The target is a cyclophilin-like domain-containing protein from the Terrabacteria group.

Target sequence: MKLYINDTLVPVIWEDNASTRSLMEDVSEGDMVISMSRYGGNEQVGSLRKQYRSNDKQMTTHNGDIVLYNSNNLVVFYGSNSWAYTKLGKIDLPEQEVTDLLSNEDVIITIKK

Starting antibody Fv, numbered sequentially along each chain: VH: QVQLQESGPGLVKPSETLSLTCTVSGFSVSGYSWHWVRQAPGKGLEWLGVIFFFGFTFYNTPFTSRLTISVDTSKNQFSLKLSSVTAADTAVYYCARENVNGLDHWGQGTLVTVSS VL: EIVLTQSPDFQSVTPKEKVTITCRASQSVYYLLHWYQQKPDQSPKLLIKHATTLESGIPSRFSGSGSGTDFTLTINSLEAEDAATYYCQQNLRKRFTFGQGTKLEIK

This is the structural model for those sequences.
Amino acid sequence: MKLYINDTLVPVIWEDNASTRSLMEDVSEGDMVISMSRYGGNEQVGSLRKQYRSNDKQMTTHNGDIVLYNSNNLVVFYGSNSWAYTKLGKIDLPEQEVTDLLSNEDVIITIKK
Amino acid sequence: QVQLQESGPGLVKPSETLSLTCTVSGFSVSGYSWHWVRQAPGKGLEWLGVIFFFGFTFYNTPFTSRLTISVDTSKNQFSLKLSSVTAADTAVYYCARENVNGLDHWGQGTLVTVSS
Amino acid sequence: EIVLTQSPDFQSVTPKEKVTITCRASQSVYYLLHWYQQKPDQSPKLLIKHATTLESGIPSRFSGSGSGTDFTLTINSLEAEDAATYYCQQNLRKRFTFGQGTKLEIK
């Protein structure tokens, strides 16, 4: 799966779990577009198209982490939070580049096959 | 079953604050985003604002100085305060739940009349 | 601000007729466009999410199409109960807007 922040392709190391497989199946049928909103100075959050299978575990997130929240929200971090999430992947960029991509405006995330 | 019920005064005097509460039953207010939408008599739907499940609010531009939306998780409610009202604020006010980008549950609406 | 412009504002229709309502966005909203029905003295009801996805319990005579800036709601054999006002709505970039509405009445 390829992830774009606005129009910029970013490298992601994706988890291999039931959640990411379900996302990949849907993306194979059409691009996924998520309208994100900045929250708390640490993260971008956006509603997914449906509820996805999740396996939430208490965790501490870090810059670049990509998680599923409440089965139907994509969350991408440029800071940290401790909560129950399902890990989906991690942006494979230096922390400053992740922060520059996510902290300055609410972004559109597109996920493509 | 998710159900939403608006409550509050049906008559508000000009320059005062319109205050409404939406009581959510059948589901937790946590984990969703909650909207207020109004409809002046004979007019279309007007989006007022949203409180996201993380507590962020966004208000439609004409209302940014007058509108406050808040949530009370202990009572499973969210609320609207609109200050400095005029006759132009007379409308039916709806609360609504956003689920995966759509407003899939609406309250029945409550008419608020602004009159001297 | 993203402006949604519906056409027509009003249409008088005959039962069993195919009805088409359009919604044009002032900029691309991708597939983040939704359709609502509001019958007289009732709350709005979500019909279609994400341009094309029919909500549970909505009759199959309703369908949606389009992406980007041009969207269509179709009723493929109008029934009398479909007399209502129809609204499109977008939610791109946390700024929700509604179209002005299209009122359908039965002849």
């Amino acid at each position: 799966m390829k992830l774009y922040i606005n129009d910029t392709l970013v490298p992601v190391i994706w988890e291999d779990n039931a959640s990411t497989r379900s996302l990949m199946e849907d993306v194979s049928e059409g691009d996924m577009v998520i309208s994100m909103s900045r929250y708390g100075g640490n993260e971008q959050v956006g509603s997914l198209r449906k509820q996805y299978r999740s396996n939430d575990k208490q965790m501490t997130t870090h810059n670049g982490d990509i998680v599923l929240y409440n089965s139907n929200n994509l969350v991408v971090f440029y800071g940290s939070n401790s909560w129950a999430y399902t890990k989906l992947g991690k942006i494979d960029l230096p922390e400053q580049e992740v922060t520059d991509l996510l902290s300055n405006e609410d972004v559109i995330i597109t996920i493509k096959k | 079953q998710v159900q939403l019920q608006e409550s509050g005064p049906g008559l508000v005097k000009p320059s005062e604050t319109l205050s409404l509460t939406c009581t959510v039953s059948g589901f937790s207010v946590s984990g969703y985003s909650w909207h207020w939408v109004r409809q002046a008599p004979g007019k279309g739907l007007e989006w007022l604002g949203v409180i996201f499940f993380f507590g962020f609010t966004f208000y439609n531009t004409p209302f940014t100085s007058r509108l406050t939306i808040s949530v009370d998780t202990s009572k499973n409610q969210f609320s609207l305060k609109l200050s400095s009202v005029t006759a132009a604020d007379t409308a039916v006010y709806y609360c609504a739940r956003e689920n995966v980008n759509g407003l899939d549950h609406w309250g029945q609406g409550t008419l608020v009349t602004v009159s001297s | 601000e993203i402006v949604l412009t519906q056409s027509p504002d009003f249409q008088s229709v005959t039962p069993k007729e195919k009805v088409t309502i359009t919604c044009r966005a002032s900029q691309s909203v991708y597939y983040l466009l939704h359709w609502y029905q509001q019958k007289p003295d009732q709350s709005p009801k979500l019909l279609i999410k994400h341009a094309t996805t029919l909500e549970s319990g909505i009759p199959s005579r309703f369908s949606g199409s389009g992406s980007g800036t041009d969207f269509t709601l179709t009723i493929n054999s109008l029934e009398a109960e479909d007399a209502a006002t129809y609204y499109c709505q977008q939610n791109l970039r946390k700024r929700f807007t509604f179209g002005q509405g299209t009122k359908l009445e039965i002849k």

All structures and binding effects here were computed rather than measured, and may be mistaken.

## Step 1: light-chain Thr53Glu

The light-chain Thr53Glu substitution was predicted to boost affinity greatly. In CDR-L2, threonine had only grazed target Arg49, whereas glutamate lay against it and formed a salt bridge. The longer reach and complementary charge probably explained the gain, and this variant became the running best.

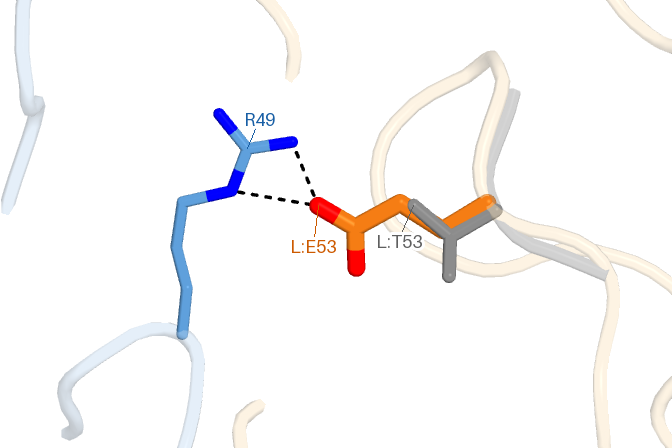
Light-chain Thr53Glu beside target Arg49, with the old side chain gray, the new one orange and the target blue. Only one of the repeated predictions is pictured each time, with dashes for its possible hydrogen bonds; the text follows the consensus of the predictions, so the two can differ.

## Step 2: heavy-chain Phe54Asp

The predicted affinity with heavy-chain Phe54Asp trailed far behind that of the running best. This CDR-H2 phenylalanine had rested against target Tyr39 and Val45, its backbone hydrogen-bonded to Tyr39. The variant could not be placed reliably and was dropped; presumably a small, charged side chain suited that hydrophobic patch poorly.

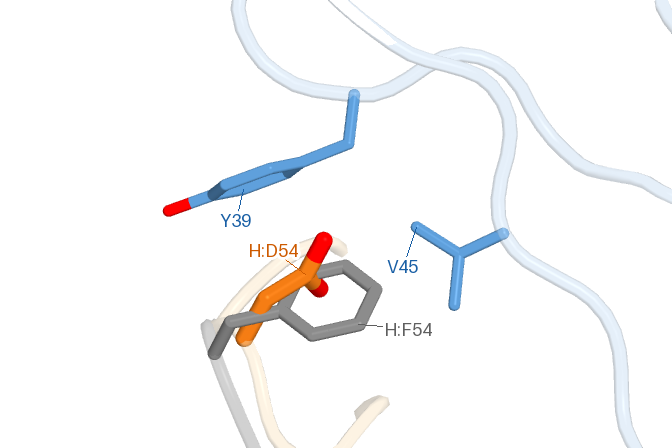
Heavy-chain Phe54Asp laid onto the earlier pose, with target Tyr39 and Val45.

## Step 3: light-chain His50Ala

There was reason to expect much weaker binding from light-chain His50Ala. The CDR-L2 histidine had leaned on target Arg49, and without it no trustworthy binding mode emerged. A methyl group probably could not support the arginine as the ring had, so histidine stayed.

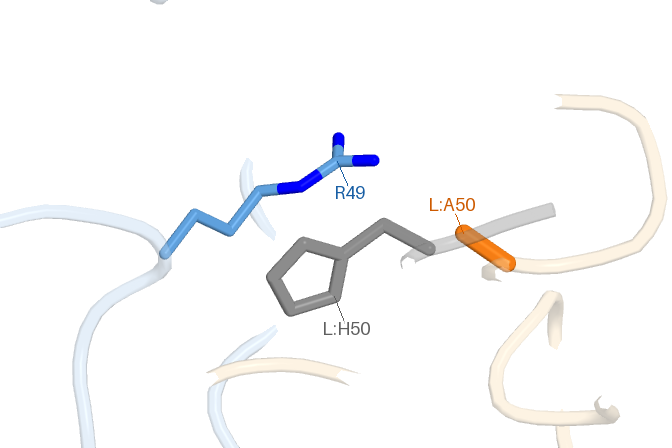
Light-chain His50Ala beside target Arg49.

## Step 4: heavy-chain Phe54Val/light-chain Tyr30Ile

The prediction for heavy-chain Phe54Val/light-chain Tyr30Ile was severely impaired binding. The phenylalanine had covered target Tyr39 and Val45, and the CDR-L1 tyrosine target Val33 and Ile108. The variant's placement was uncertain, and it was discarded. Both replacements were hydrophobic, suggesting that ring size or shape mattered, though neither could be blamed individually.

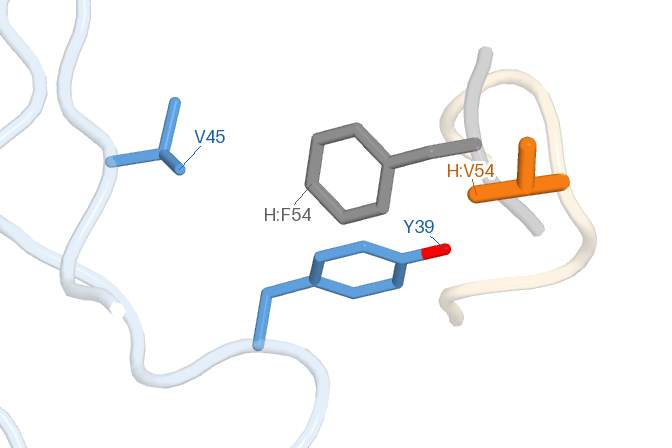
Heavy-chain Phe54Val laid onto the earlier pose, with target Tyr39 and Val45.

## Step 5: heavy-chain Val100Leu

The heavy-chain Val100Leu substitution raised predicted affinity and was carried forward. In CDR-H3, valine had touched target Arg49, Lys50 and Asn72, while leucine kept Arg49 and Lys50. It may have fitted their aliphatic stems better, but the contacts alone did not explain the gain.

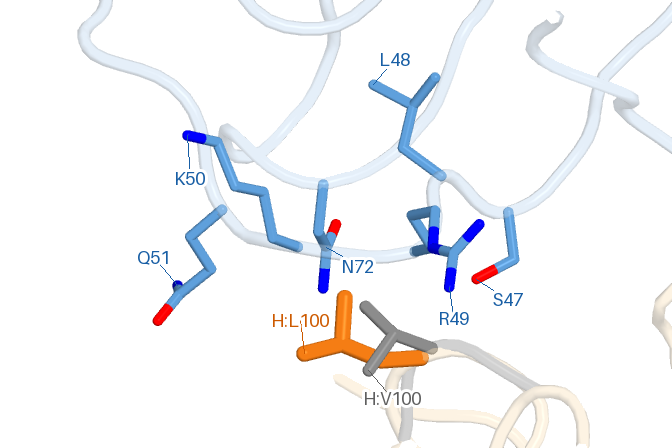
Heavy-chain Val100Leu among target Ser47, Leu48, Arg49, Lys50, Gln51 and Asn72.

## Step 6: heavy-chain Phe56Tyr

The computed affinity with heavy-chain Phe56Tyr roughly equalled that of the running best. Either ring at this CDR-H2 position sat against target Tyr39, and the added hydroxyl found no steady partner. Phenylalanine was retained.

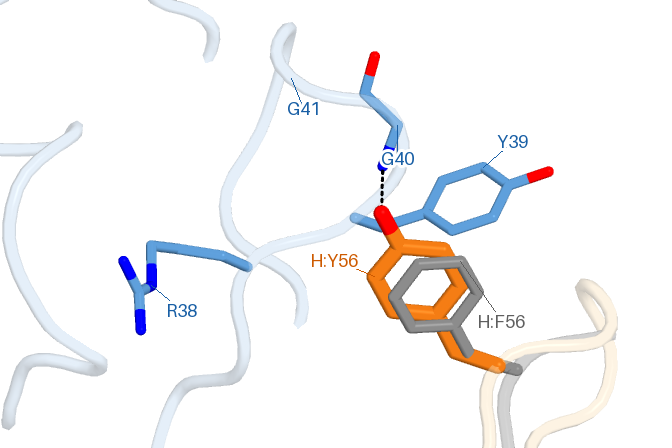
Heavy-chain Phe56Tyr near target Arg38, Tyr39, Gly40 and Gly41.

## Step 7: heavy-chain Phe53Pro/Phe56Tyr

Heavy-chain Phe53Pro/Phe56Tyr was expected to make binding weaker. In CDR-H2, proline kept the phenylalanine's contact with target Tyr69 but lost Asn73, while the new tyrosine still met target Tyr39. Fresh contacts from heavy-chain Phe52 to target Ser37 and heavy-chain Phe54 to target Tyr69 evidently did not compensate. Since Phe56Tyr alone had been neutral, the smaller, backbone-constraining proline was the likelier cause. The pair was set aside.

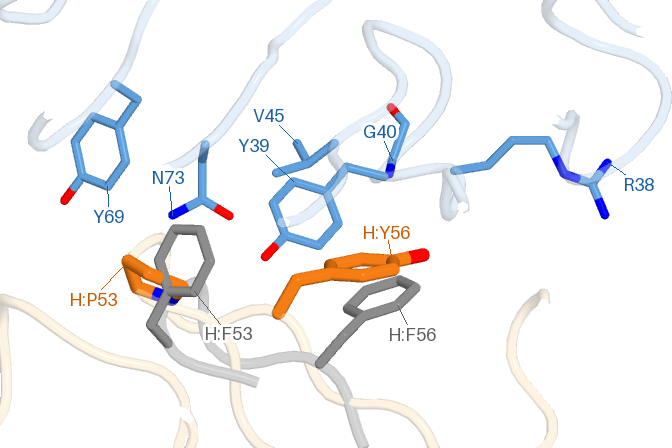
Heavy-chain Phe53Pro/Phe56Tyr with target residues including Tyr39, Val45, Tyr69 and Asn73.

## Step 8: heavy-chain Phe58Lys/Asn99Tyr

Modelling of heavy-chain Phe58Lys/Asn99Tyr indicated improved binding. The CDR-H2 phenylalanine had made no lasting contact, but lysine formed a salt bridge with target Asp106. In CDR-H3, an asparagine that had just brushed target Asn72 gave way to a tyrosine hydrogen-bonded to target Gln51.

Elsewhere, heavy-chain Leu100 reached target Asn72, the light-chain Asn91 backbone bonded to target Ser35, and light-chain Arg93 paired with target Glu105. The added polar contacts plausibly helped, although the credit could not be divided between the substitutions. Both entered the running best.

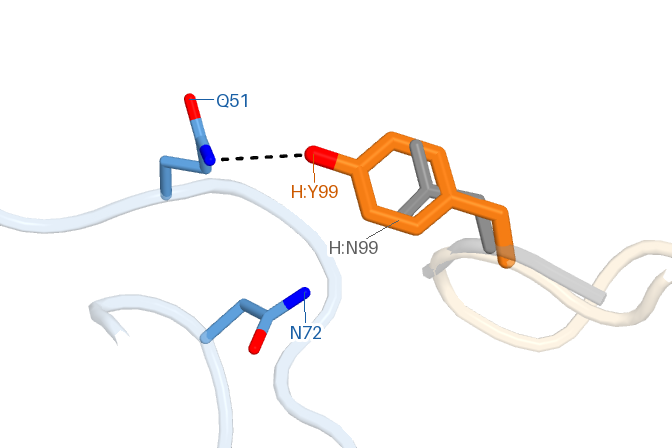
Heavy-chain Asn99Tyr with target Gln51 and Asn72.

## Step 9: heavy-chain Phe56Tyr again

On this new background, heavy-chain Phe56Tyr was predicted to leave affinity essentially intact. Tyrosine again simply reproduced the phenylalanine's contact with target Tyr39, and it was not adopted.

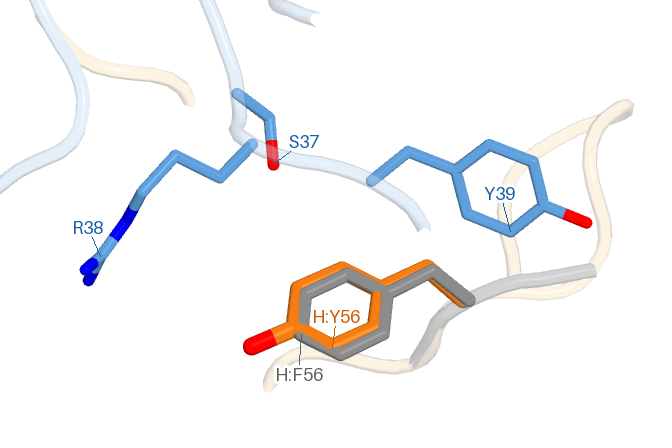
Heavy-chain Phe56Tyr near target Ser37, Arg38 and Tyr39.

## Step 10: heavy-chain Lys58Ser/light-chain Tyr31Lys

The modelled affinity with heavy-chain Lys58Ser/light-chain Tyr31Lys fell far below that of the running best. Serine lost the salt bridge to target Asp106. The CDR-L1 tyrosine had lain against target Val33 and Arg49 and hydrogen-bonded to the Val33 backbone; its lysine replacement, in an altered binding pose, touched Val33 and bonded to target Thr110. Disturbing two attachment points together may have unseated the antibody, and neither change was kept.

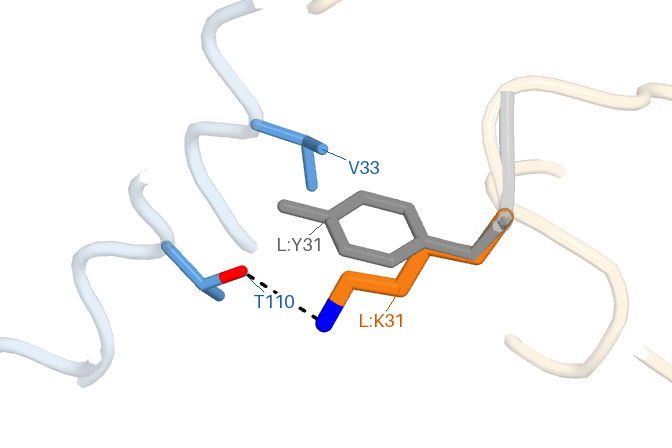
Light-chain Tyr31Lys with target Val33 and Thr110, the old binder laid onto the new pose.

## Step 11: light-chain Tyr31Lys

There was reason to expect weaker binding from light-chain Tyr31Lys alone. Lysine held none of the tyrosine's contacts, perhaps because it lacked a flat ring and brought positive charge near target Arg49. New hydrogen bonds joined heavy-chain Asn101 to the target Ser47 backbone and light-chain Tyr30 to target Asp7, and light-chain Leu32 met target Val33, but these apparently fell short. Tyrosine stayed. The loss was milder than in step 10, suggesting that removing heavy-chain Lys58 had also mattered there.

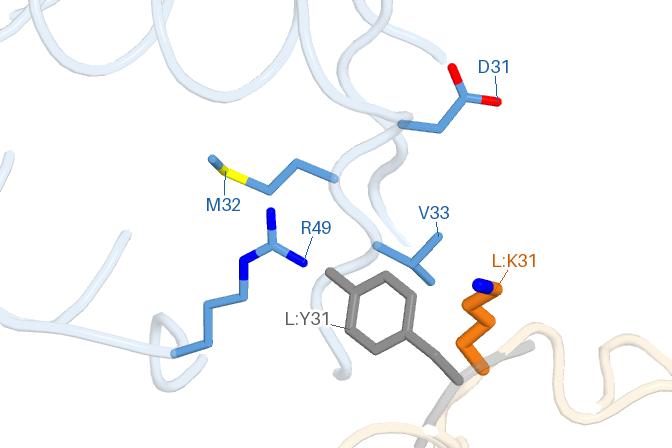
Light-chain Tyr31Lys with target Asp31, Met32, Val33 and Arg49.

## Step 12: heavy-chain Gly31Glu/light-chain Leu92Asp

The prediction for heavy-chain Gly31Glu/light-chain Leu92Asp was essentially unaltered binding. In CDR-H1, glycine had skimmed target Asn70, and glutamate found no stable partner. In CDR-L3, aspartate touched target Ile108 as leucine had.

Light-chain Arg93 lost its salt bridge to target Glu105 and its hydrogen bond to the Asp106 backbone, resting against Asp106 instead. Meanwhile heavy-chain Lys58 bonded to target Ser37, and light-chain Leu32 met target Ser35. Gains and losses may have cancelled, and the pair was not retained.

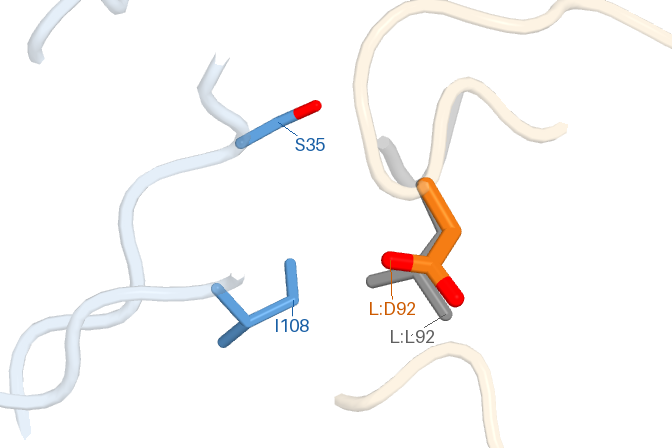
Light-chain Leu92Asp with target Ser35 and Ile108.

## Step 13: heavy-chain Phe56Asp

The heavy-chain Phe56Asp substitution left predicted affinity about where it was. Aspartate preserved the contact with target Tyr39, so a ring seemed dispensable here, in sharp contrast to heavy-chain position 54 beside the same tyrosine. The running best was unchanged.

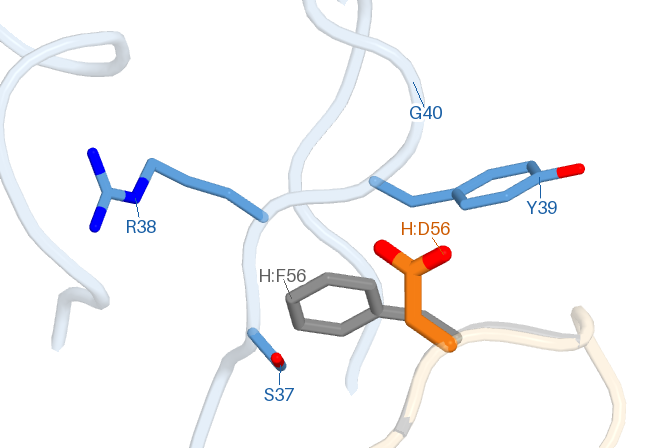
Heavy-chain Phe56Asp near target Ser37, Arg38, Tyr39 and Gly40.

## Step 14: light-chain Leu92Pro

The expected affinity with light-chain Leu92Pro about matched that of the running best. Leucine had lain against target Ile108, whereas proline only grazed it and Ser35. Light-chain Arg93 and Lys94 gained contacts with target Asp106 and Met36, respectively. Leucine stayed, though its side chain again appeared replaceable.

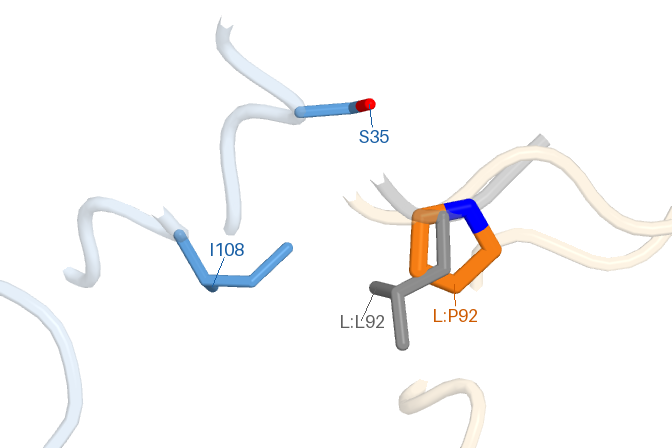
Light-chain Leu92Pro with target Ser35 and Ile108.

## Step 15: light-chain Lys94Tyr

Light-chain Lys94Tyr was expected to make binding neither appreciably stronger nor weaker. Both CDR-L3 residues contacted target Ser35 and Ser37 and hydrogen-bonded to Ser35 through their backbone, which probably explained the tolerance. Heavy-chain Phe53 lost touch with target Val45 at no evident cost. The substitution was not taken up.

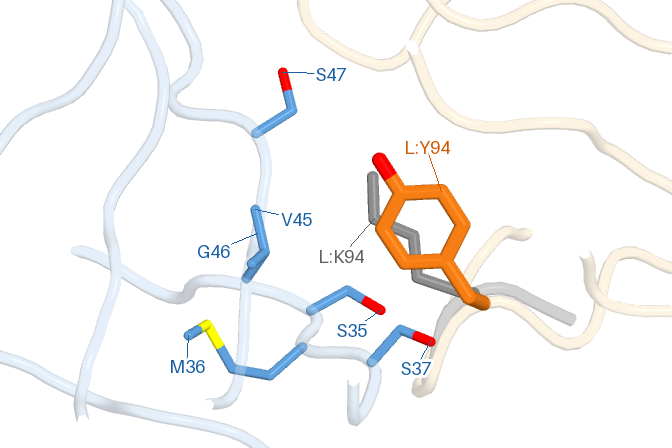
Light-chain Lys94Tyr with target Ser35, Met36, Ser37, Val45, Gly46 and Ser47.

## Step 16: light-chain Arg93His

Modelling of light-chain Arg93His indicated little change in binding. Histidine kept the backbone hydrogen bond to target Ser35 and the contact with Ile108, but gave up arginine's polar links to target Glu105 and Asp106. Light-chain Asn91 also lost its bond to target Ser35, and light-chain Lys94 its packing against target Ser35 and Ser37. The contacts did not explain why these losses cost so little. Arginine remained.

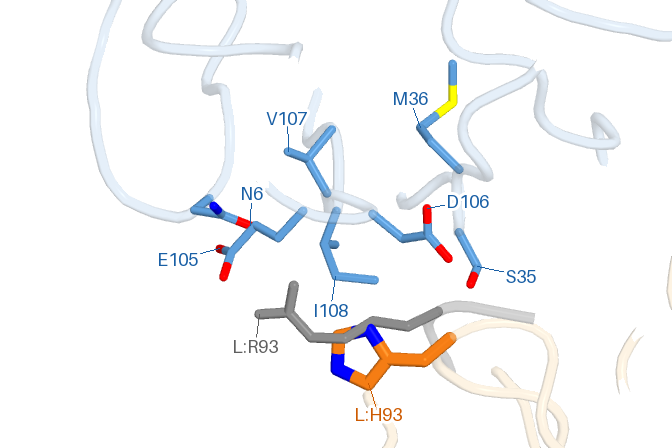
Light-chain Arg93His with target residues including Ser35, Glu105, Asp106 and Ile108.

## The resulting design

The overall best was the step 8 variant, carrying light-chain Thr53Glu and heavy-chain Phe58Lys/Asn99Tyr/Val100Leu. It was predicted to bind far better than the start, with a confidently modelled interface.

Its sequence: VH: QVQLQESGPGLVKPSETLSLTCTVSGFSVSGYSWHWVRQAPGKGLEWLGVIFFFGFTKYNTPFTSRLTISVDTSKNQFSLKLSSVTAADTAVYYCAREYLNGLDHWGQGTLVTVSS VL: EIVLTQSPDFQSVTPKEKVTITCRASQSVYYLLHWYQQKPDQSPKLLIKHATELESGIPSRFSGSGSGTDFTLTINSLEAEDAATYYCQQNLRKRFTFGQGTKLEIK

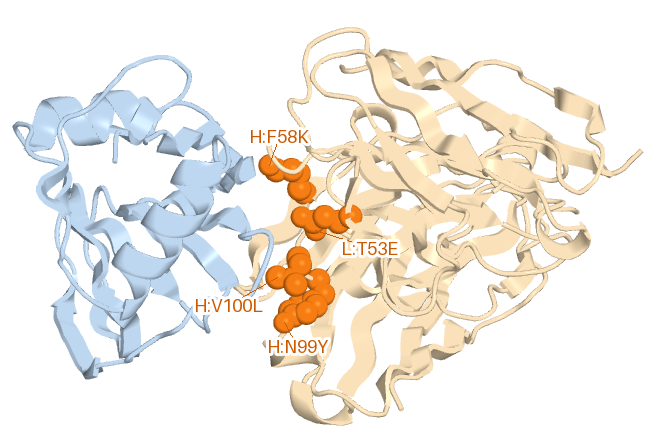
The whole final complex, with the target pale blue, the binder pale orange and side chains that differ from the start as orange spheres.

## What this target wants from a binder

The predictions favored surrounding target Arg49 with an acidic side chain at light-chain position 53 and the rings of light-chain His50 and Tyr31, the latter also engaging target Val33. They likewise favored aromatic heavy-chain Phe54 against target Tyr39 and Val45, and probably heavy-chain Phe53 against target Tyr69 and Asn73. Leucine was preferred to valine at heavy-chain position 100. Heavy-chain Lys58 and Tyr99 were favored as a pair, offering a positive charge to target Asp106 and a hydrogen bond to target Gln51.

Heavy-chain position 56 and light-chain positions 92 to 94 tolerated the replacements tried, the latter perhaps because CDR-L3 held target Ser35 through its backbone. The changes to avoid, by these predictions, were those that traded the rings at heavy-chain 54, light-chain 31 and 50, and probably heavy-chain 53 for small or charged side chains.